The target is adenosylmethionine decarboxylase from the Cyanobacteriota/Melainabacteria group.

Target sequence: MLTDLQYGFGPHLMLDLYGCPKEKLSDLNFVLDILDNLPDKIGMTKISPPHVFQYNGKGKKNWGVSGVVLISESHISIHTFPENNHAFIDIFSCKEFDTNFARDELVSLFQAGRHQEMVKNRGAEFPQNVREVTDIVHQERLEHVRV

Starting binder: MSSQIYFIDEEEFEKIFSVVDKLMESDDEDEAKEIVEEYVAENYDGERAIYEILYAASFILIDIDDDDLRFEYINAQHRVFHIVFEILEEYEEQ

This is the structural model for those sequences.
């Protein structure tokens, strides 16, 4: 019987959304609702309810909304930066999921003006998702952050 | 319930993130579990404490613009999530 399972086998989607309306990024219940509903849409089952956090740091503009939901040795997390019109989302799954669908859904939900994505396959020797990985443009993230 | 939405100030964030830093520096799974369990024991709401760690661990991939470094941080995040997931299973069995 396997007694030493490791978190990290499967695809990991990392998505940066830019130009998002502040009202979407500021809405804790909106983020909670996404985390509550997205797993079913990508063929996954939550093992816990989502948990959402509002961070309020020093200064009135240093704040954001974050959330996490667990799916059997998998997760979805969302982090928003309303003052930068930016969201970072990561989805890890121990099973394959439609990363293009997940990206398109999140871009639509947050009304992003543009996005960057990266998909990594952990534990696979040469991932079948090579074409999805080739859609990731490493240099654009630096240029996007400055815009 | 009403406990699914939380508010974190900078001092709380720094405390939670220091736990994640310790977890990233640990190379022993039993030590890592003790680090998490100690943090949970310090808090009246143990379930919240666990999700605070996941919350902080999910930040470590943000603003990494070097692909090799980002891959290294993916592995670190996965390790932290694995440790917390195992503790959640044990916590629920009680």
């Amino acid at each position: 019987m396997l007694t030493d399972l490791q978190y990290g086998f499967g695809p990991h989607l990392m998505l940066d959304l830019y130009g998002c309306p502040k009202e979407k990024l500021s809405d804790l219940n909106f983020v909670l609702d996404i985390l509550d509903n997205l797993p079913d849409k990508i063929g996954m089952t939550k093992i816990s309810p989502p948990h959402v956090f509002q961070y309020n740091g020093k200064g009135k503009k240093n704040w954001g909304v974050s959330g996490v939901v667990l799916i059997s040795e998998s997760h979805i997390s969302i982090h928003t930066f309303p003052e930068n019109n930016h969201a970072f989302i990561d989805i890890f799954s121990c099973k394959e999921f439609d990363t293009n669908f997940a990206r398109d859904e999140l871009v639509s939900l947050f009304q992003a003006g543009r996005h960057q994505e990266m998909v990594k396959n952990r534990g696979a020797e040469f991932p079948q998702n090579v074409r999805e990985v080739t859609d990731i443009v490493h240099q654009e993230r630096l240029e996007h952050v400055r815009v | 319930m009403s406990s699914q939405i939380y508010f974190i100030d900078e001092e709380e964030f720094e405390k939670i993130f220091s736990v994640v830093d310790k977890l990233m520096e640990s190379d022993d799974e039993d030590e890592a579990k003790e680090i998490v369990e100690e943090y949970v024991a310090e808090n009246y709401d143990g379930e919240r404490a666990i999700y605070e760690i996941l919350y902080a661990a999910s930040f470590i991939l943000i603003d990494i613009d070097d692909d090799d470094l980002r891959f290294e941080y993916i592995n670190a995040q996965h390790r932290v999530f694995h440790i917390v997931f195992e503790i959640l299973e044990e916590y629920e069995e009680q």

Nothing here is measured in a lab: both the structures and the effects on binding are computed predictions.

## Variant 1: I8R/E10A/L61V/N75T

The interface after I8R/E10A/L61V/N75T is predicted to be less stable than that of the starting design, our baseline. I8, on the binder's strand, packs against target F53 and forms backbone hydrogen bonds with target Q54 and N56. Arginine keeps none of this. A10 loses target K58, T75 loses a hydrogen bond to target R122, and V61 leaves target M14 and F88 for H138 and R141. The binder docks differently, so these losses may reflect the move as much as any one side chain. The baseline stays.

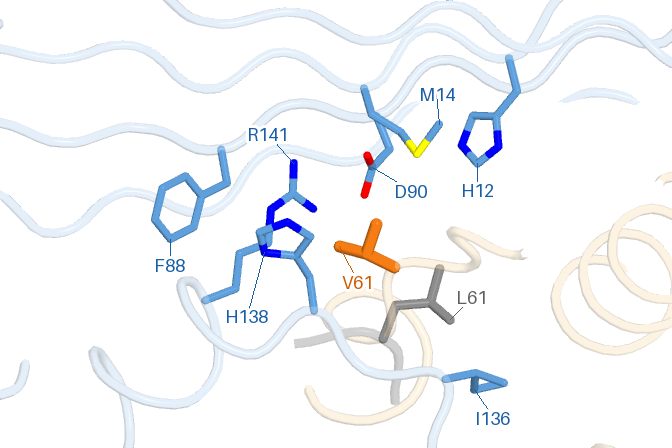
L61V near target M14, F88, H138 and R141, with the old side chain gray, the new one orange and target residues blue. In every panel, a dashed line is a polar contact in that particular model; the text counts only contacts that most of the models share.

## Variant 2: E47Q/F59Y/L61F

The E47Q/F59Y/L61F variant is predicted to bind worse than the baseline. All three substitutions lie in the binder's third helix. Q47 loses a faint contact, Y59 still rests on target H79, and F61 adds target D90 to its neighbors M14 and F88. Meanwhile, contacts along the fourth helix reshuffle, with binder R70 leaving target M118. The larger rings may nudge that helix, but the contacts offer no clear cause. We keep the baseline.

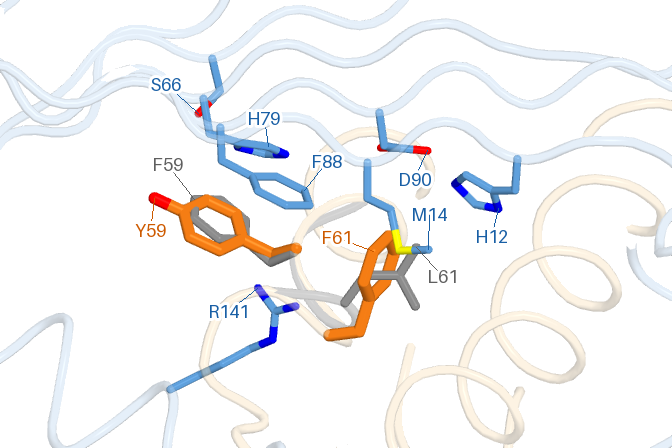
F59Y and L61F near target M14, H79, F88 and D90, with the old binder laid onto the new pose.

## Variant 3: F7E/Y51V/H82N

Evaluated for binding, F7E/Y51V/H82N is predicted to hurt. In the third helix, binder Y51 hydrogen-bonds to target S48 and packs against target H51 and L70. Valine, short and without a hydroxyl, touches target H51 and F53 but loses S48 and L70, a plausible cost. E7 trades packing on target Q54 for a hydrogen bond to N56, and position 82 remains marginal. The variant is dropped.

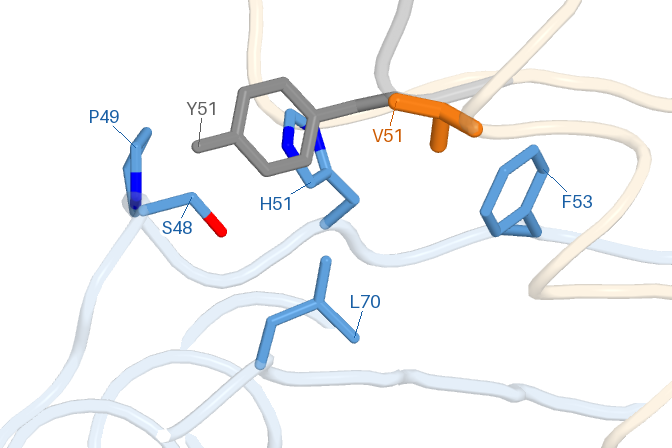
Y51V beside target S48, H51, F53 and L70.

## Variant 4: Y51T/F59Y/H78F/E86G

The predicted effect of Y51T/F59Y/H78F/E86G on binding is negative. Like valine, T51 loses target S48 and L70. In the fourth helix, binder H78 nestles among target Y7, G8, H12, F92 and R122, hydrogen-bonding to H12. Phenylalanine cannot make that bond and retains only Y7 and F92, which suggests this spot suits a polar ring. Y59 keeps target H79, and position 86 has no steady contact either way. The baseline is unchanged.

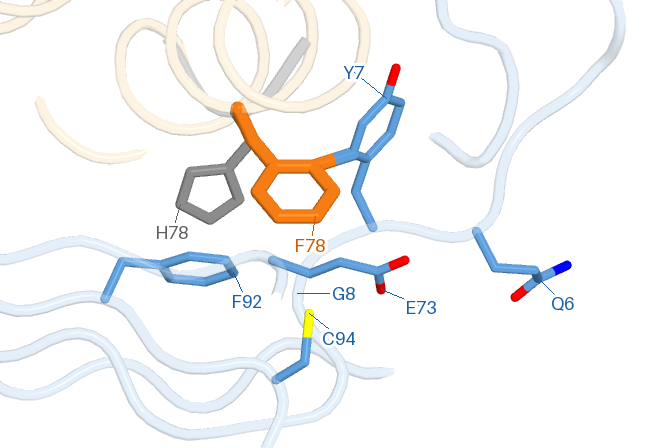
H78F near target Y7, G8 and F92, with the old binder laid onto the new pose.

## Variant 5: I5E/D9V/F85Y

After I5E/D9V/F85Y, the modelled interface is much less stable. Binder positions 5 and 9 only graze the target before and after. F85, in the fourth helix, lies against target I47 and E73. As tyrosine it sits by target S48, H51, V68 and L70, hydrogen-bonding to the backbone of V68 and V69. These new bonds belong to a different docking arrangement, so they do not simply add to the old interface. Nothing is carried forward.

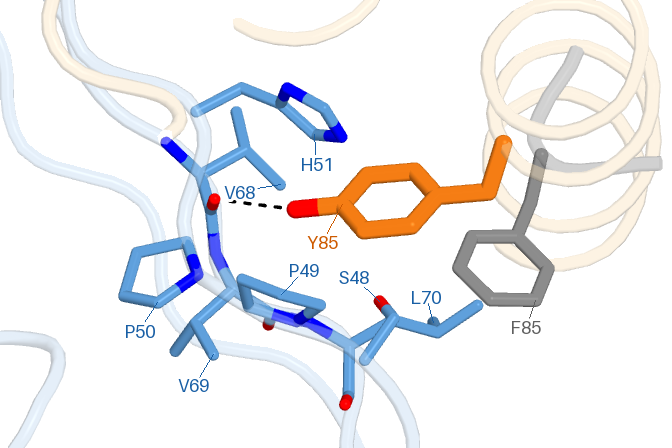
F85Y among target S48, H51, V68, V69 and L70, with the old binder laid onto the new pose.

## Variant 6: F59L/N75Q/F81E

F59L/N75Q/F81E is expected to bind the target less well. Binder F81, in the fourth helix, covers target Y7, V68, L70 and H75. Glutamate hydrogen-bonds to H75 but abandons the other three, and a charge is probably a poor match for such a greasy patch. Q75 also loses the bond to target R122, while L59 keeps target H79. The baseline stands.

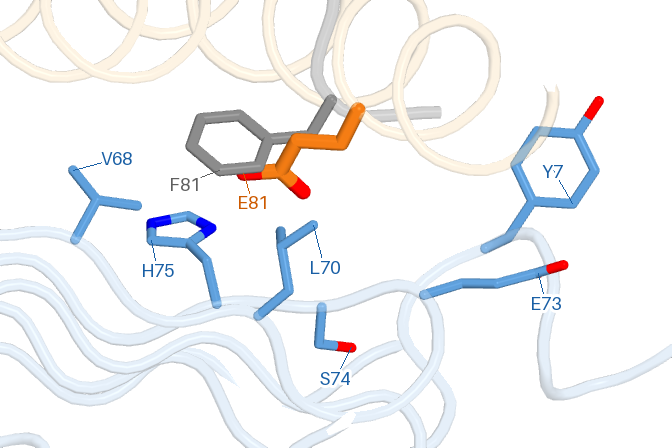
F81E beside target Y7, V68, L70 and H75.

## Variant 7: Q4I/I8E/Q77H/F85N

In the prediction, Q4I/I8E/Q77H/F85N hurts binding badly. The pose shifts and the strand pairing slips. I4 moves from target P49 and V52 to L28, E8 has no steady contact, and binder S3 takes over from Y6 in backbone bonding with target V52. H77 gains packing on target H75, but N85 only brushes target I47 and L70. Putting polar residues at both 8 and 85 may loosen two separate anchors. We stay with the baseline.

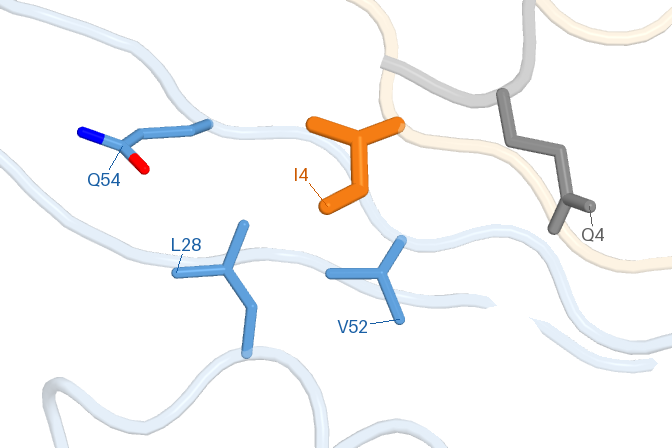
Q4I near target L28, V52 and Q54, with the old binder laid onto the new pose.

## Variant 8: Q4K/F13M/D65E/F81M

The computed effect of Q4K/F13M/D65E/F81M is weaker binding. K4, just before the strand, loses packing on target P49 but keeps its backbone bond with V52 and adds one with P50. M13 still touches target Y55, and E65 stays clear of the interface. M81 retains only target H75, hinting that a flexible hydrophobic chain covers this patch less well than a broad ring. The variant is set aside.

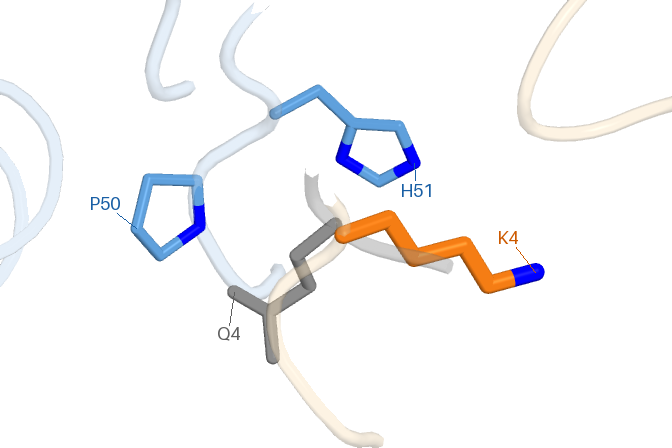
Q4K beside target P50 and H51, with the old binder laid onto the new pose.

## Variant 9: F7H/E10I/E52N/F85L

With F7H/E10I/E52N/F85L, the predicted interface is far less stable. H7 and I10 keep their contacts with target Q54 and K58, although isoleucine gives up a negative charge beside that lysine. The shorter N52 scarcely reaches target F53. L85 loses target E73 and only skims I47 and L70, so hydrophobicity alone may not be enough at 85. The baseline holds.

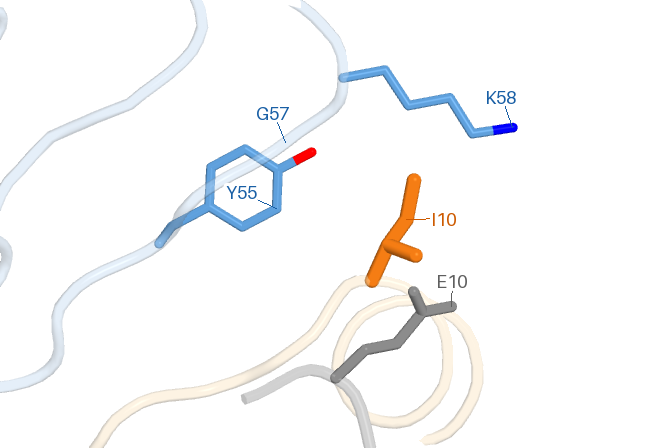
E10I next to target Y55, G57 and K58.

## Variant 10: I5A/F7L/Y55H/F85P

The I5A/F7L/Y55H/F85P variant is predicted to bind much worse. A5 remains peripheral and L7 keeps target Q54. In the third helix, H55 preserves packing on target F53 and S66, adding H79 and a hydrogen bond to S66. P85 holds only target I47, and because proline lacks a backbone NH, it may distort the fourth helix enough to outweigh those gains. None of these substitutions is kept.

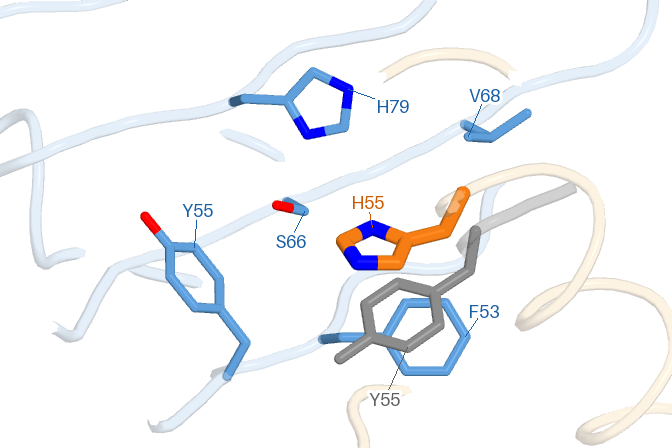
Y55H among target F53, S66 and H79.

## Variant 11: Y6K/F7H/S58H

Y6K/F7H/S58H does heavy damage to predicted binding. No reliable pose emerges, so only the old contacts can guide us. Binder Y6 packs on target H51 and F53 while its backbone pairs with V52 and Q54, and F7 leans on target Q54. Binder S58, in the third helix, hydrogen-bonds to target H79. Lysine removes an aromatic anchor, and histidine may be too large for the serine's space. The baseline remains.

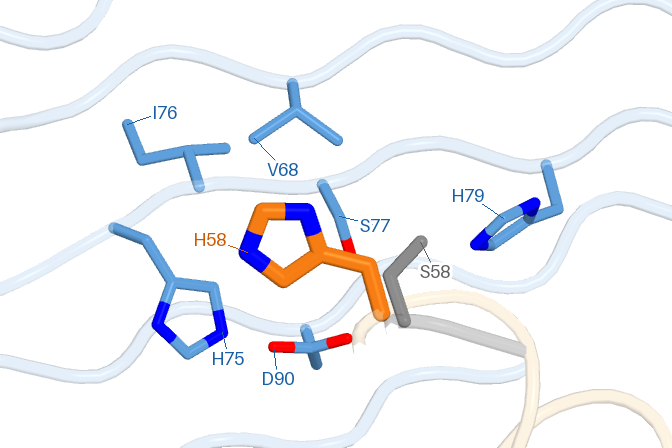
S58H near target H75, S77, H79 and D90, with the variant laid onto the baseline's pose.

## Variant 12: Y6M/L54E/S58H/R70W

The predicted effect of Y6M/L54E/S58H/R70W is strongly negative, again without a trustworthy pose. Besides removing the ring at 6 and enlarging 58, it puts a charge where binder L54 meets target L70, and a bulky ring where binder R70 meets target M14 and M118. S58H is common to both variants without a pose, but so is the loss of Y6, so neither can be singled out. We keep the baseline.

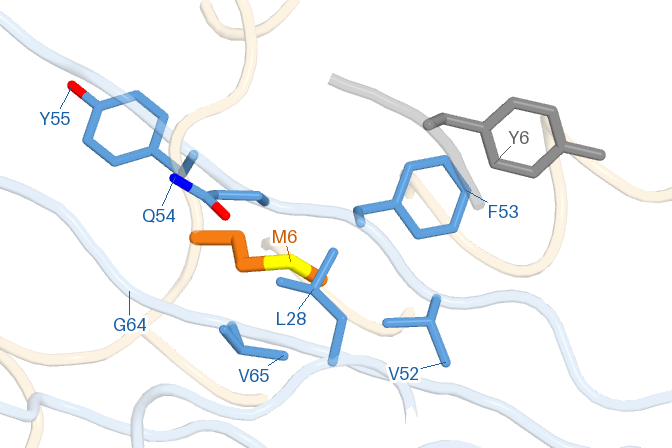
Y6M near target V52, F53 and Q54, with the variant laid onto the baseline's pose.

## Variant 13: Q4A/E47Q/Y51F/S58P

The interface after Q4A/E47Q/Y51F/S58P is computed to be much less stable. A4 keeps its backbone bond with target V52 but loses P49, and Q47 has no steady contact. F51 packs well on target H51, V68 and L70, yet has no hydroxyl for S48. P58 touches target H79 without hydrogen-bonding to it and may kink the third helix. The baseline is retained.

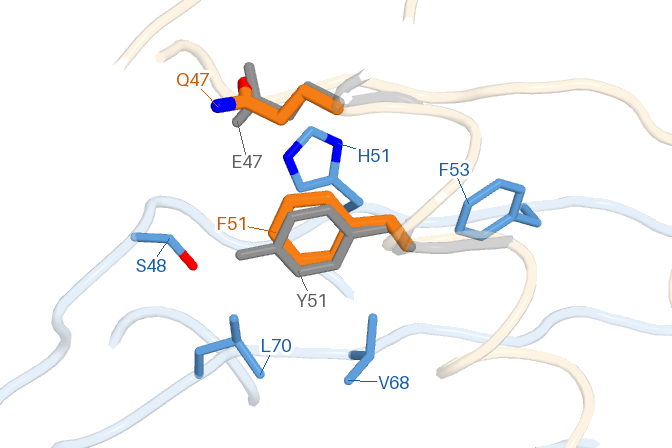
Y51F and E47Q near target S48, H51, V68 and L70, with the old binder laid onto the new pose.

## Variant 14: I5N/Y6T/Y51W/D67M

The I5N/Y6T/Y51W/D67M variant is expected to bind the target more weakly. N5 loses its faint contacts, and T6 keeps only the backbone bond with target Q54, giving up H51, V52 and F53. W51 covers target H51, V68 and L70 but, like every replacement for Y51, misses S48. M67 gains packing on target M118 in a shifted pose, apparently too little to offset the looser strand. The variant is discarded.

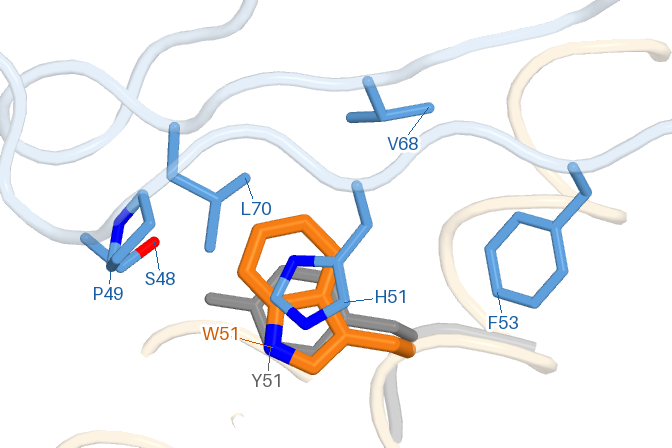
Y51W near target S48, H51, V68 and L70, with the old binder laid onto the new pose.

## Variant 15: Q4K/I62A/I74L

Q4K/I62A/I74L is predicted to help binding. K4 keeps target P49 and V52 and adds H51. A62, in the third helix, still touches target H79, F81 and F88 despite its smaller size. L74, in the fourth, keeps target M14 and trades K120 for H12 and R122, with a backbone hydrogen bond to the latter.

The pose shifts, and binder F59 takes over from S58 in making a backbone bond to target H79. Less bulk at 62 and an unbranched beta carbon at 74 may let the helices settle more comfortably. Q4K also appeared in variant 8, which fared worse, and no substitution here is tested alone. This variant becomes the baseline.

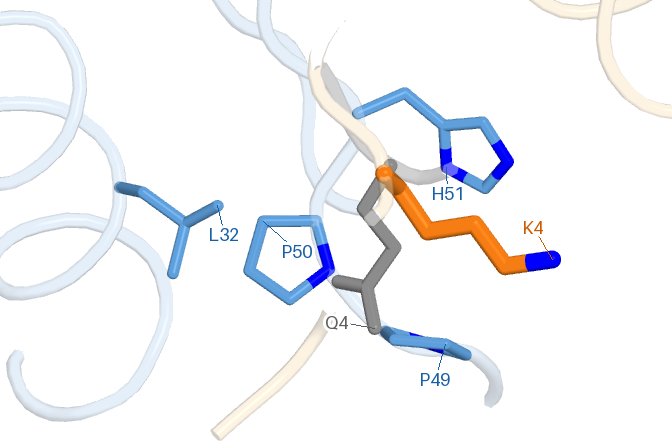
Q4K beside target P49, P50 and H51.

## Variant 16: I5T/Y55M/F71L/L88Y

Relative to the new baseline, the predicted effect of I5T/Y55M/F71L/L88Y is positive. Near the end of the fourth helix, binder L88 only grazes target L70, whereas tyrosine packs against both I47 and L70. The other substitutions shed contacts: T5 keeps target L28 but loses L32, M55 keeps target F53 and S66 but loses H79, and L71 keeps target M118 but loses K120.

Binder E10 also gains a backbone bond with target N56, extending the pairing. That and the wider hydrophobic cover at 88 could explain the gain, though neither is isolated. All four substitutions are kept.

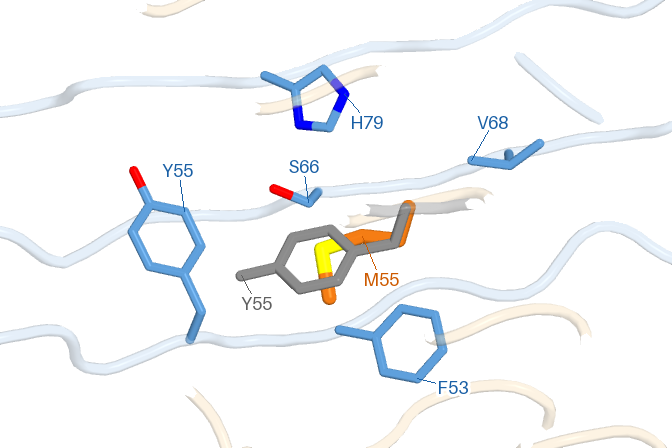
Y55M among target F53, S66 and H79.

## What the target wants

The best design is variant 16, carrying Q4K/I5T/Y55M/I62A/F71L/I74L/L88Y. It is predicted to bind far better than the starting design, with a confidently modelled interface.

Final binder: MSSKTYFIDEEEFEKIFSVVDKLMESDDEDEAKEIVEEYVAENYDGERAIYEILMAASFILADIDDDDLRLEYLNAQHRVFHIVFEIYEEYEEQ

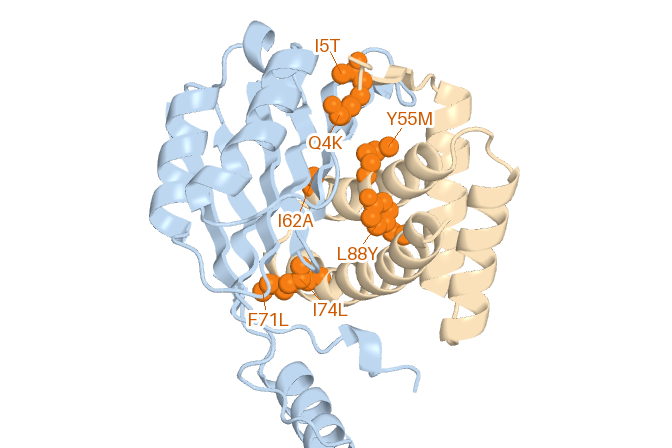
The whole final complex, with the target pale blue, the binder pale orange and side chains that differ from the start as orange spheres.

The predictions favor a binder strand that pairs with target V52, Q54 and N56, with aromatic Y6 and hydrophobic I8 resting on target F53. Beside it, the third and fourth helices cover the target's sheet. There the predictions favor tyrosine at binder 51 to combine packing with a hydrogen bond to target S48, a small serine at 58 for target H79, and histidine at 78 for target H12 and R122. Binder R70 also forms a salt bridge with target D16 in the final model.

Aromatic rings at binder 81, 85 and 88 suit the patch around target I47 and L70. Moderate hydrophobic side chains serve at 54, 55, 61, 71 and 74, and alanine suffices at 62.

The predictions argue against charges on those hydrophobic contacts, proline within the binding helices, bulk at 58, and losing Y6, Y51 or F85. Every variant that replaced S58 or F85 fared far worse. Because substitutions always came in groups, these preferences are inferences from recurring patterns.